Researcher: Which surface of the target does this antibody Fv cover? The target is EmrR, a DNA-binding transcriptional regulator of the MarR/EmrR family.

Target sequence: MNQMDIKLNKMQLIHLGNICKKGWGGYSKPSDDLEEMVKNGLLEKTAGPFGDVVYRPTDAGRSYINALPI

Starting Fv: VH: QVQLVQSGAEVKKPGASVKVSCKASGYTFTDSPISWVRQAPGQGLEWMGWIEPKSGIKNYAQKLQGRVTMTTDTSTSTAYMELRSLRSDDTAVYYCARESEETDDVFDLWGRGTLVTVSS VL: DIQMTQSPSSVSASVGDRVTITCRASQGINDKLAWYQQKPGKAPKLLIYAASSLQSGVPSRFSGSGSGTDFTLTISSLQPEDFATYYCQQHYDDPPTFGGGTKVEIK

Modelled complex:
């Protein structure tokens, strides 16, 4: 899959950037923006404590961020 | 109290670069993206790009891609816009603007503007 | 890119007049339209977002309406401080784009 064919909206770009910078992102519930990135292979998710959702970047997700303009 | 304070006017020759600063005060700088908008004399408003200070993620207007760099320094609550390879048609007032928390791409706080004049 | 067309380009009006300014988008933008006021030598000031939502601190004589492609800004009773240039701006899709402006002048 060519990751640069995936077009992310503004909030998705910000979320992916923050998750890549921190290495993970924990949320009280899934969101459509984050779940779309899981579906597209940019993020992976696991269950967190107390019903939280934890997202982590994949290699594709990190590559997407690294390919953005400087 | 809540304000964006921009650096002063600049006079440049074609081919030079300019870097405009925009210091935020009175609100949490990392909560909102900063956009840059310019206005040529007697003309309308042209969006240049946005930067999100926490992540460093940015998006530039397509016509400026390759000539513009937007950065932030969160320790000083300051955004920067650098425009390279200046031409006479880059003469404009350059504004920084804070994006609203209510919705994307709505600018609820503006700096006073920085006049950049490019002339030979 | 979504093109924004404002009309008229200028209007002469007297204090107390009702002024209506129109803005048309080149495609549907739902209600994602903002209005700004700009006075000479000053930065733009947000008046309205989401077509009809009044920004905090903006006088109630300003109102906005419309959806889809056709939008209006109305000043119900023009005041001396309302002589300025008004810009619409879509906030539906990147890049955000502005109308060409409407100058409201004293008659």
């Amino acid at each position: 899959m060519n990751q640069m064919d995936i077009k992310l909206n503004k909030m998705q770009l910000i979320h992916l950037g923050n998750i890549c910078k921190k290495g993970w992102g924990g949320y009280s519930k899934p969101s459509d923006d984050l779940e779309e990135m899981v579906k597209n292979g940019l993020l992976e998710k696991t269950a967190g404590p107390f019903g939280d959702v934890v997202y982590r970047p994949t290699d594709a997700g990190r590559s997407y961020i690294n390919a953005l303009p400087i | 109290q809540v304000q964006l304070v921009q650096s002063g006017a600049e006079v440049k020759k074609p081919g030079a670069s300019v870097k405009v600063s925009c210091k935020a005060s009175g609100y949490t700088f990392t909560d909102s993206p900063i956009s840059w908008v310019r206005q040529a004399p007697g003309q309308g408003l042209e969006w240049m790009g946005w930067i999100e200070p926490k992540s460093g993620i940015k998006n530039y207007a397509q016509k400026l891609q390759g000539r513009v760099t937007m950065t932030t320094d969160t320790s000083t609550s300051t955004a920067y816009m650098e425009l390279r390879s200046l031409r006479s048609d880059d003469t404009a007032v350059y504004y920084c603007a804070r994006e609203s928390e209510e919705t994307d791409d709505v600018f609820d706080l503006w700096g006073r503007g920085t006049l950049v004049t490019v002339s030979s | 890119d979504i093109q924004m067309t404002q009309s008229p380009s200028s209007v002469s009006a007297s204090v107390g007049d009702r002024v209506t300014i129109t803005c048309r988008a080149s495609q549907g933008i739902n209600d994602k339209l903002a209005w700004y006021q700009q006075k000479p030598g000053k930065a733009p000031k947000l008046l309205i977002y989401a077509a009809s939502s009044l920004q905090s601190g903006v006088p109630s004589r300003f109102s906005g309406s419309g959806s889809g492609t056709d939008f209006t800004l109305t000043i119900s009773s023009l005041q001396p401080e309302d002589f300025a240039t008004y810009y619409c701006q879509q906030h539906y899709d990147d890049p955000p784009t502005f109308g060409g402006g409407t100058k409201v002048e004293i008659k």

Modeller: It covers a helical face running from target Lys10 through Leu13, Ile14, Gly17 and Asn18 to Lys21, plus Pro69 and Ile70 at the chain's end. Binder residues are marked HC for heavy chain or LC for light chain, and are numbered sequentially along each chain, not by an antibody scheme. All the structures and outcomes here are computed predictions, with no experiment behind them. Each mutant is compared with the parent, meaning the best design so far.

Researcher: What happens with aspartate in place of HC Glu52, arginine in place of HC Lys58 and asparagine in place of HC Asp105?

Modeller: The combination is computed to be favorable and becomes the parent. HC Asp52 still rests against target Ile14, and HC Arg58 against target Ile70. HC Asn105 trades a salt bridge with target Lys10 for a hydrogen bond. This mutant alone cannot show which substitution helps.

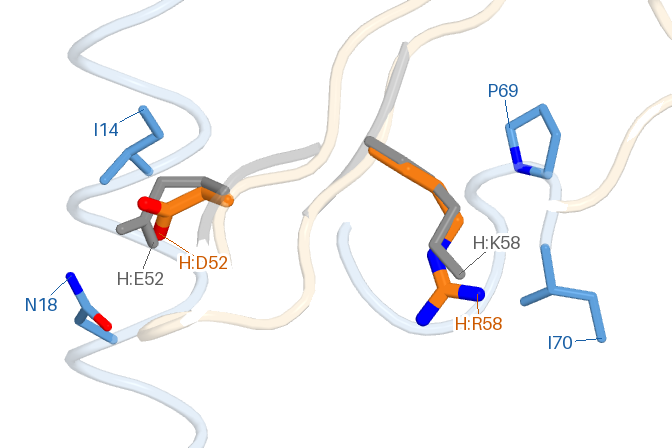
Arginine in place of HC Lys58 and aspartate in place of HC Glu52, with old side chains gray, new ones orange, and target Ile14, Asn18, Pro69 and Ile70 blue. Here and below, any dashes link polar atoms that lie close in one sampled model; the discussion ignores those that don't recur across predictions.

Researcher: And threonine in place of HC Pro33?

Modeller: The modelled interaction is essentially unchanged, so the parent keeps proline. Both residues lie against target Lys10. Threonine's hydroxyl allows an added hydrogen bond to it, which brings no clear benefit here.

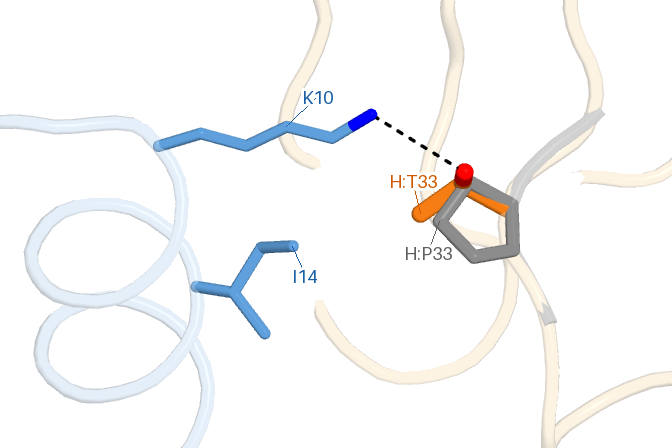
Threonine in place of HC Pro33, with target Lys10 and Ile14.

Researcher: What about valine in place of HC Ser55?

Modeller: It is disfavored by the calculation. Serine sits against target Gly17 and makes a backbone hydrogen bond with target Asn18, whereas the valine mutant has no reliable placement. Glycine lets a partner come very near the helix, perhaps too near for a branched side chain.

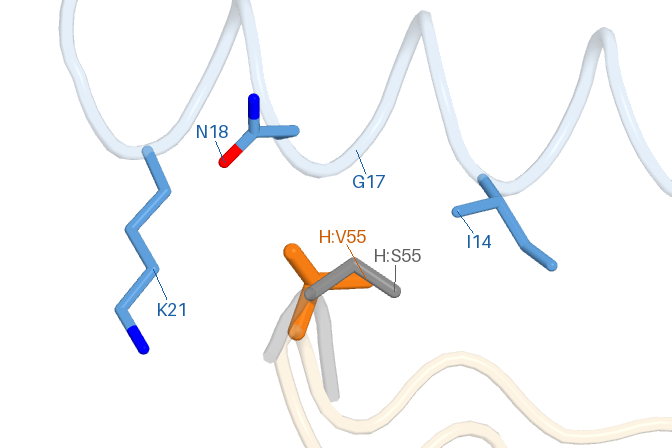
Valine in place of HC Ser55, with target Ile14, Gly17, Asn18 and Lys21.

Researcher: How does aspartate in place of HC Glu99 fare?

Modeller: This mutant is predicted to bind more tightly and is the new parent. The salt bridge to target Lys10 persists, and HC Asp104 gains contact with target Met11. Aspartate offers the same charge on a side chain one carbon shorter, which may let the HC CDR3 loop settle closer.

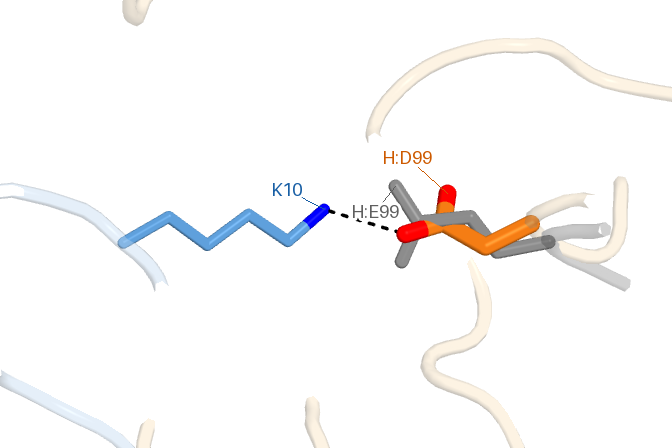
Aspartate in place of HC Glu99, with target Lys10.

Researcher: Take lysine in place of HC Arg58, glycine in place of HC Asp99 and leucine in place of HC Asn105.

Modeller: The modelled interaction gets much weaker, and no dependable pose emerges. In the parent, HC Arg58 touches target Ile70, while HC Asp99 and HC Asn105 bond to target Lys10. Glycine and leucine lack the side-chain oxygens for those bonds, a likely cause, though the three effects cannot be separated.

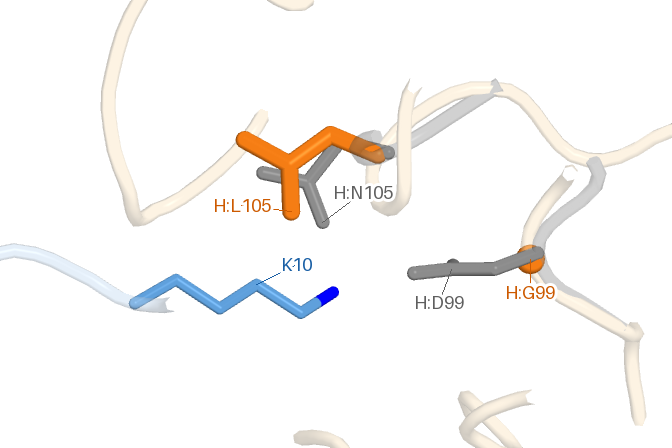
Leucine in place of HC Asn105 and glycine in place of HC Asp99, overlaid on the parent's pose, with target Lys10.

Researcher: What of proline in place of HC Asp104, serine in place of LC Asn30 and serine in place of LC Asp93?

Modeller: The set is favored by the calculation, and all three carry forward. HC Pro104 keeps the contact with target Met11, and HC Asn105 now also packs against target Lys10. LC position 30 has no lasting contact before or after, and LC position 93 loses a faint touch on target Lys7. A nonpolar ring plausibly suits methionine better than a carboxylate does, but this result belongs to the whole set.

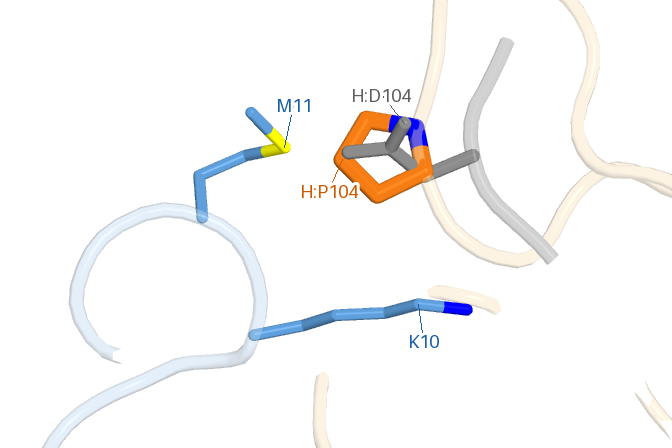
Proline in place of HC Asp104, with target Lys10 and Met11.

Researcher: Suppose we have asparagine in place of HC Pro104, tyrosine in place of LC His91 and alanine in place of LC Asp94.

Modeller: That is computed to be strongly unfavorable. HC Asn104 still meets target Met11, LC position 91 remains without a stable contact, and LC position 94 grazes target Lys7 instead of Lys10. Elsewhere, HC Lys54 loses its packing against target Asn18. These modest shifts do not explain so large a drop.

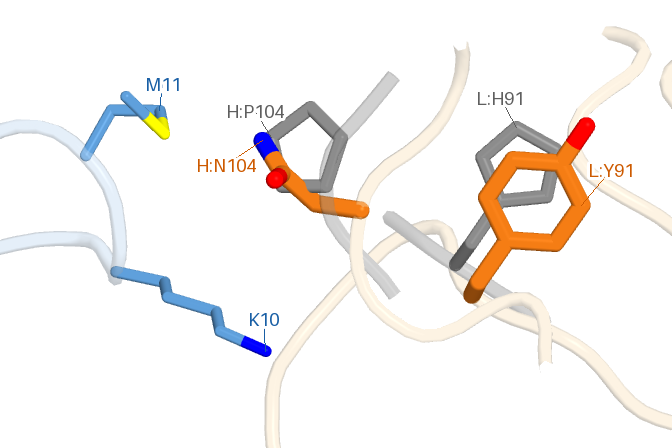
Asparagine in place of HC Pro104 and tyrosine in place of LC His91, with target Lys10 and Met11.

Researcher: And aspartate in place of HC Pro104, by itself?

Modeller: The reversion is predicted to bind more weakly, so proline stays. Here aspartate fails to hold target Met11. Although HC Gln65 gains contact with target Pro69, HC Lys54, Ser55 and Ile57 lose packing against target Asn18, Gly17 and Ile65, respectively. Proline's rigidity may help seat the wider interface.

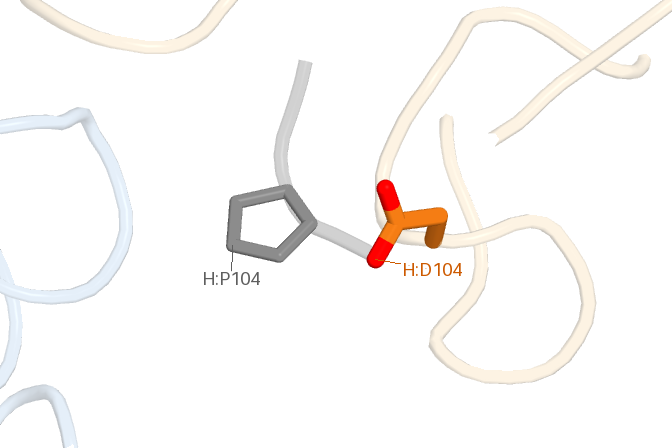
Aspartate in place of HC Pro104, with the parent overlaid on the mutant's pose and no target residue near enough to draw.

Researcher: What comes of tyrosine in place of HC Asp52, leucine in place of HC Ile57 and asparagine in place of HC Asp99?

Modeller: They are heavily disfavored by the calculation, and the Fv cannot be placed with confidence. In the parent, HC Asp52 meets target Ile14, HC Ile57 nestles among target Leu13, Gly17, Ile65 and Leu68, and HC Asp99 pairs with target Lys10. Added bulk, altered branching and lost charge could each contribute.

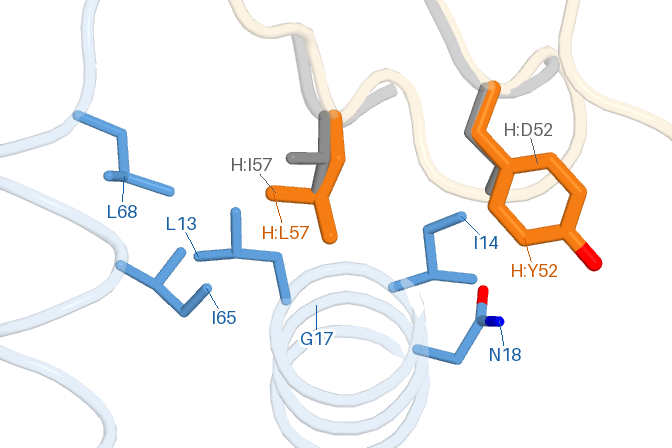
Leucine in place of HC Ile57 and tyrosine in place of HC Asp52, overlaid on the parent's pose, with target Leu13, Ile14, Gly17, Asn18, Ile65 and Leu68.

Researcher: How about glutamate in place of HC Asp52?

Modeller: The modelled interaction becomes far weaker. Glutamate still reaches target Ile14, but HC Lys54 no longer rests on target Asn18. Since the charge is the same, the extra length probably disturbs the fit of HC CDR2 against the helix.

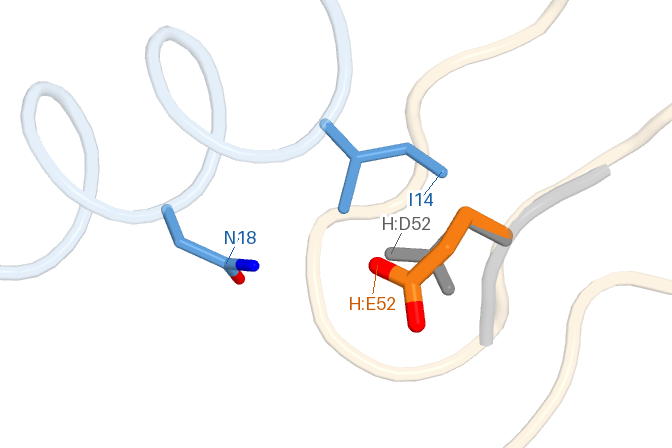
Glutamate in place of HC Asp52, with target Ile14 and Asn18.

Researcher: Consider phenylalanine in place of HC Asp52, glycine in place of HC Ser55 and glutamate in place of HC Asp99.

Modeller: This mutant is predicted to bind much more weakly, and its pose is uncertain. It puts a large ring at the position facing target Ile14, removes the serine side chain beside target Gly17 and Asn18, and lengthens the acid paired with target Lys10. Any of these might be responsible.

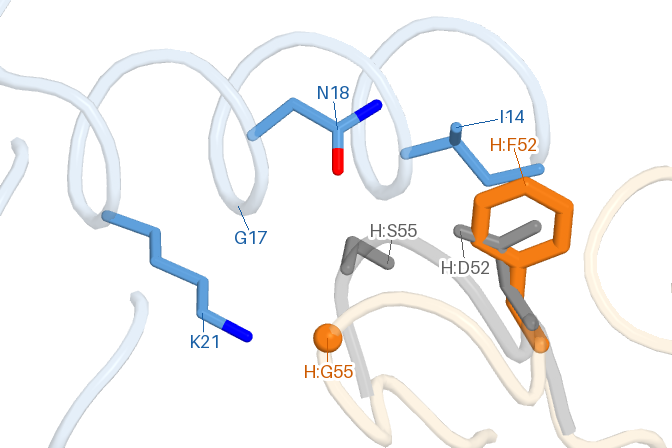
Glycine in place of HC Ser55 and phenylalanine in place of HC Asp52, with target Ile14, Gly17, Asn18 and Lys21.

Researcher: What does asparagine in place of HC Asp52 do?

Modeller: It is computed to be highly unfavorable, leaving no trustworthy pose. Asparagine is about the size of aspartate but neutral, so alongside the glutamate result this suggests that both charge and length matter. The parent's contact with nonpolar target Ile14 does not explain a need for charge.

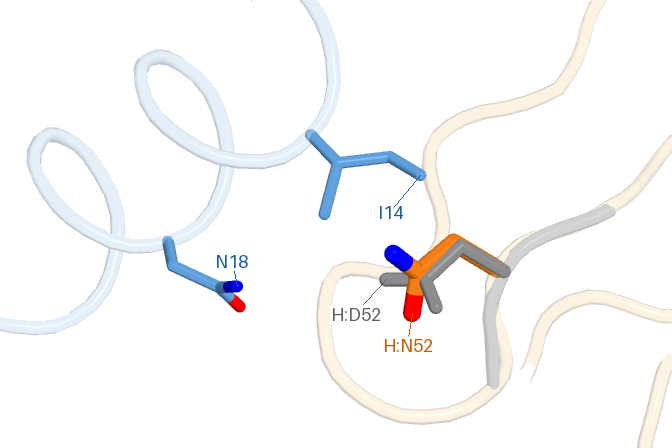
Asparagine in place of HC Asp52, overlaid on the parent's pose, with target Ile14 and Asn18.

Researcher: And alanine in place of HC Pro33, aspartate in place of HC Ser55 and glutamate in place of HC Asp99?

Modeller: Together they are sharply disfavored by the calculation, with no settled binding mode. HC Pro33 and HC Asp99 both contact target Lys10 in the parent, so two of its neighbors change at once. A charge at HC position 55 may also be costly to bury against target Gly17 and Asn18.

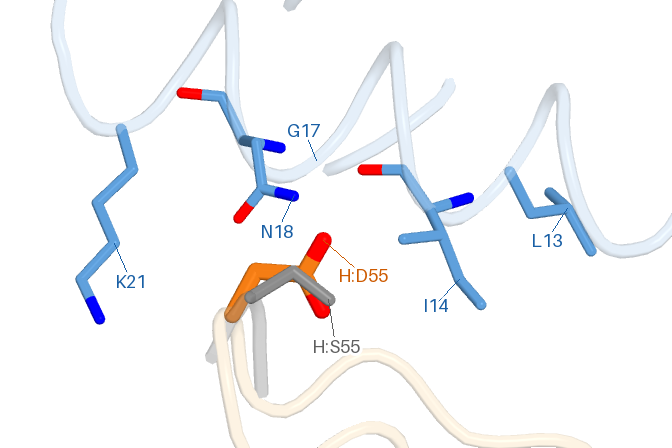
Aspartate in place of HC Ser55, overlaid on the parent's pose, with target Leu13, Ile14, Gly17, Asn18 and Lys21.

Researcher: What about leucine in place of HC Ser55?

Modeller: The modelled interaction gets a great deal weaker. Leucine touches target Ile14 as well as Gly17 and Asn18, but the backbone hydrogen bond to Asn18 disappears. HC Lys54 loses its packing on target Asn18 and its backbone hydrogen bond to target Lys21, and HC Pro33 parts from target Lys10. As with valine, the likely problem is too much bulk for a close approach.

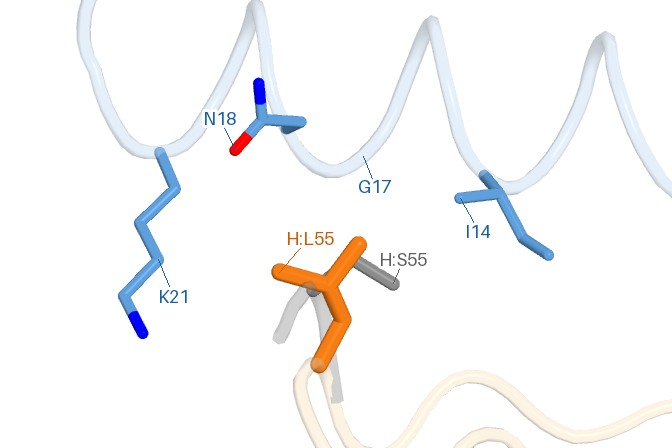
Leucine in place of HC Ser55, with target Ile14, Gly17, Asn18 and Lys21.

Researcher: Take glutamate in place of HC Asp52, glutamate in place of HC Asp99 and asparagine in place of LC Asp94.

Modeller: That mutant is predicted to bind far more weakly and has no reliable placement. The acids that meet target Ile14 and Lys10 both grow longer, and the light chain loses a charge that just brushes Lys10. The result agrees with the single substitutions, which favor aspartate at both HC positions.

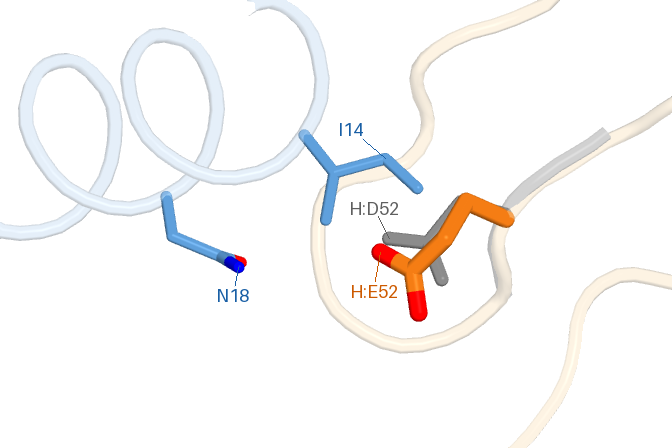
Glutamate in place of HC Asp52, with target Ile14 and Asn18.

Researcher: How does threonine in place of HC Pro33 fare in the current parent?

Modeller: Here it is computed to be favorable, and it carries forward. Threonine again keeps the packing and adds a hydrogen bond to target Lys10, while HC Gln65 gains contact with target Pro69. This parent has HC Asp99, HC Pro104 and the two LC serines, which may make that bond more useful than before, though the contacts do not show how.

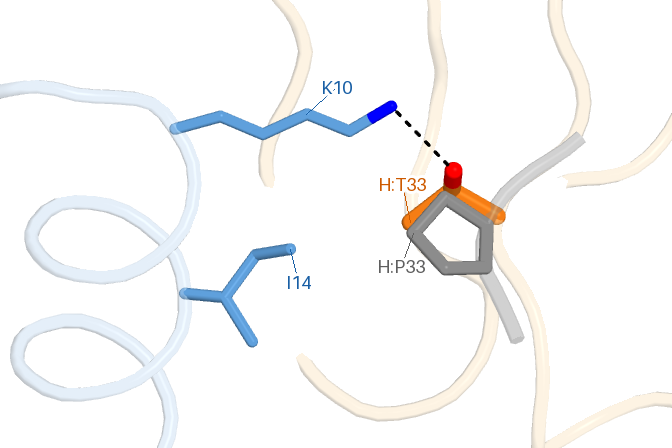
Threonine in place of HC Pro33, with target Lys10 and Ile14.

Researcher: And arginine in place of HC Thr33?

Modeller: It is strongly disfavored by the calculation, and no convincing pose remains. The hydroxyl that can accept a hydrogen bond from target Lys10 gives way to a long, positive side chain, which probably crowds and repels the lysine.

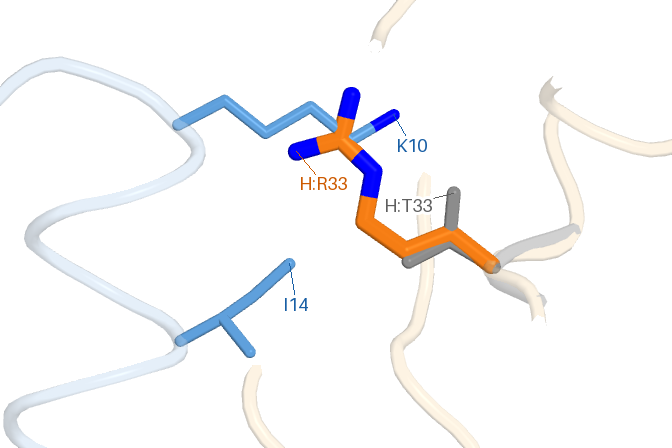
Arginine in place of HC Thr33, overlaid on the parent's pose, with target Lys10 and Ile14.

Researcher: What happens with leucine in place of HC Pro104, isoleucine in place of HC Asn105 and leucine in place of LC Asp94?

Modeller: The modelled interaction gets much weaker, and the pose is unresolved. Gone are the proline against target Met11, the amide bonded to target Lys10 and the acid skimming target Lys7 and Lys10. Hydrophobic side chains are probably poor partners for those charges, although no single substitution can be blamed.

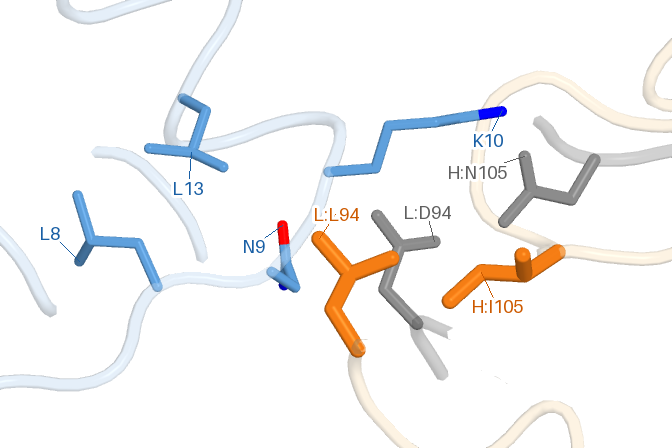
Leucine in place of LC Asp94 and isoleucine in place of HC Asn105, with target Leu8, Asn9, Lys10 and Leu13.

Researcher: Which design is best overall?

Modeller: It is the parent carrying HC Thr33, Asp52, Arg58, Asp99, Pro104 and Asn105, with LC Ser30 and Ser93. It is predicted to bind much more tightly than the starting Fv, and confidence in its modelled interface is moderate.

Final Fv: VH: QVQLVQSGAEVKKPGASVKVSCKASGYTFTDSTISWVRQAPGQGLEWMGWIDPKSGIRNYAQKLQGRVTMTTDTSTSTAYMELRSLRSDDTAVYYCARDSEETPNVFDLWGRGTLVTVSS VL: DIQMTQSPSSVSASVGDRVTITCRASQGISDKLAWYQQKPGKAPKLLIYAASSLQSGVPSRFSGSGSGTDFTLTISSLQPEDFATYYCQQHYSDPPTFGGGTKVEIK

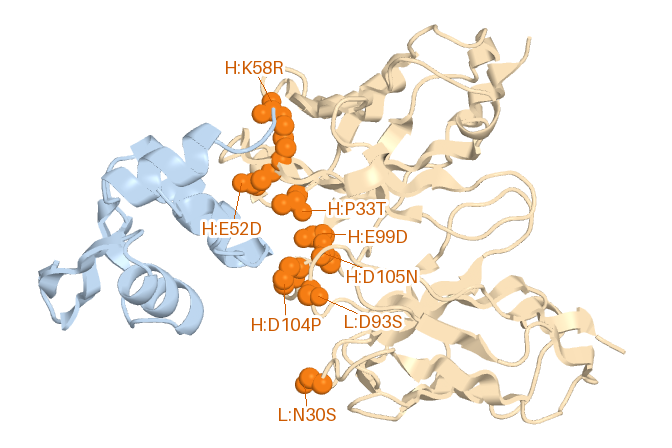
The whole final complex, with the target pale blue, the binder pale orange and side chains that differ from the start as orange spheres.

Researcher: So what does this target want from a binder?

Modeller: The predictions favor compact polar partners around target Lys10: a salt bridge from HC Asp99 and hydrogen bonds from HC Thr33 and HC Asn105. Threonine's benefit depends on the background, and asparagine's is never isolated. Beside them, proline is preferred over aspartate at HC position 104, against target Met11.

Along the helix, they favor a short acid at HC position 52 by target Ile14 and a small serine at HC position 55 by target Gly17 and Asn18, with HC Lys54 making a backbone hydrogen bond to target Lys21. HC Trp50 covers target Lys10, Leu13 and Ile14, and HC Ile57 supplies nonpolar packing against target Gly17, Ile65 and Leu68. HC Arg58, Tyr60 and Gln65 hold target Pro69 and Ile70. Those packing roles rest on modelled contacts alone, and the light chain hardly touches the target.

The predictions argue against bulk at HC position 55, a longer or neutral residue at HC position 52, a longer acid at HC position 99, arginine at HC position 33, and combinations that strip target Lys10 of its polar partners.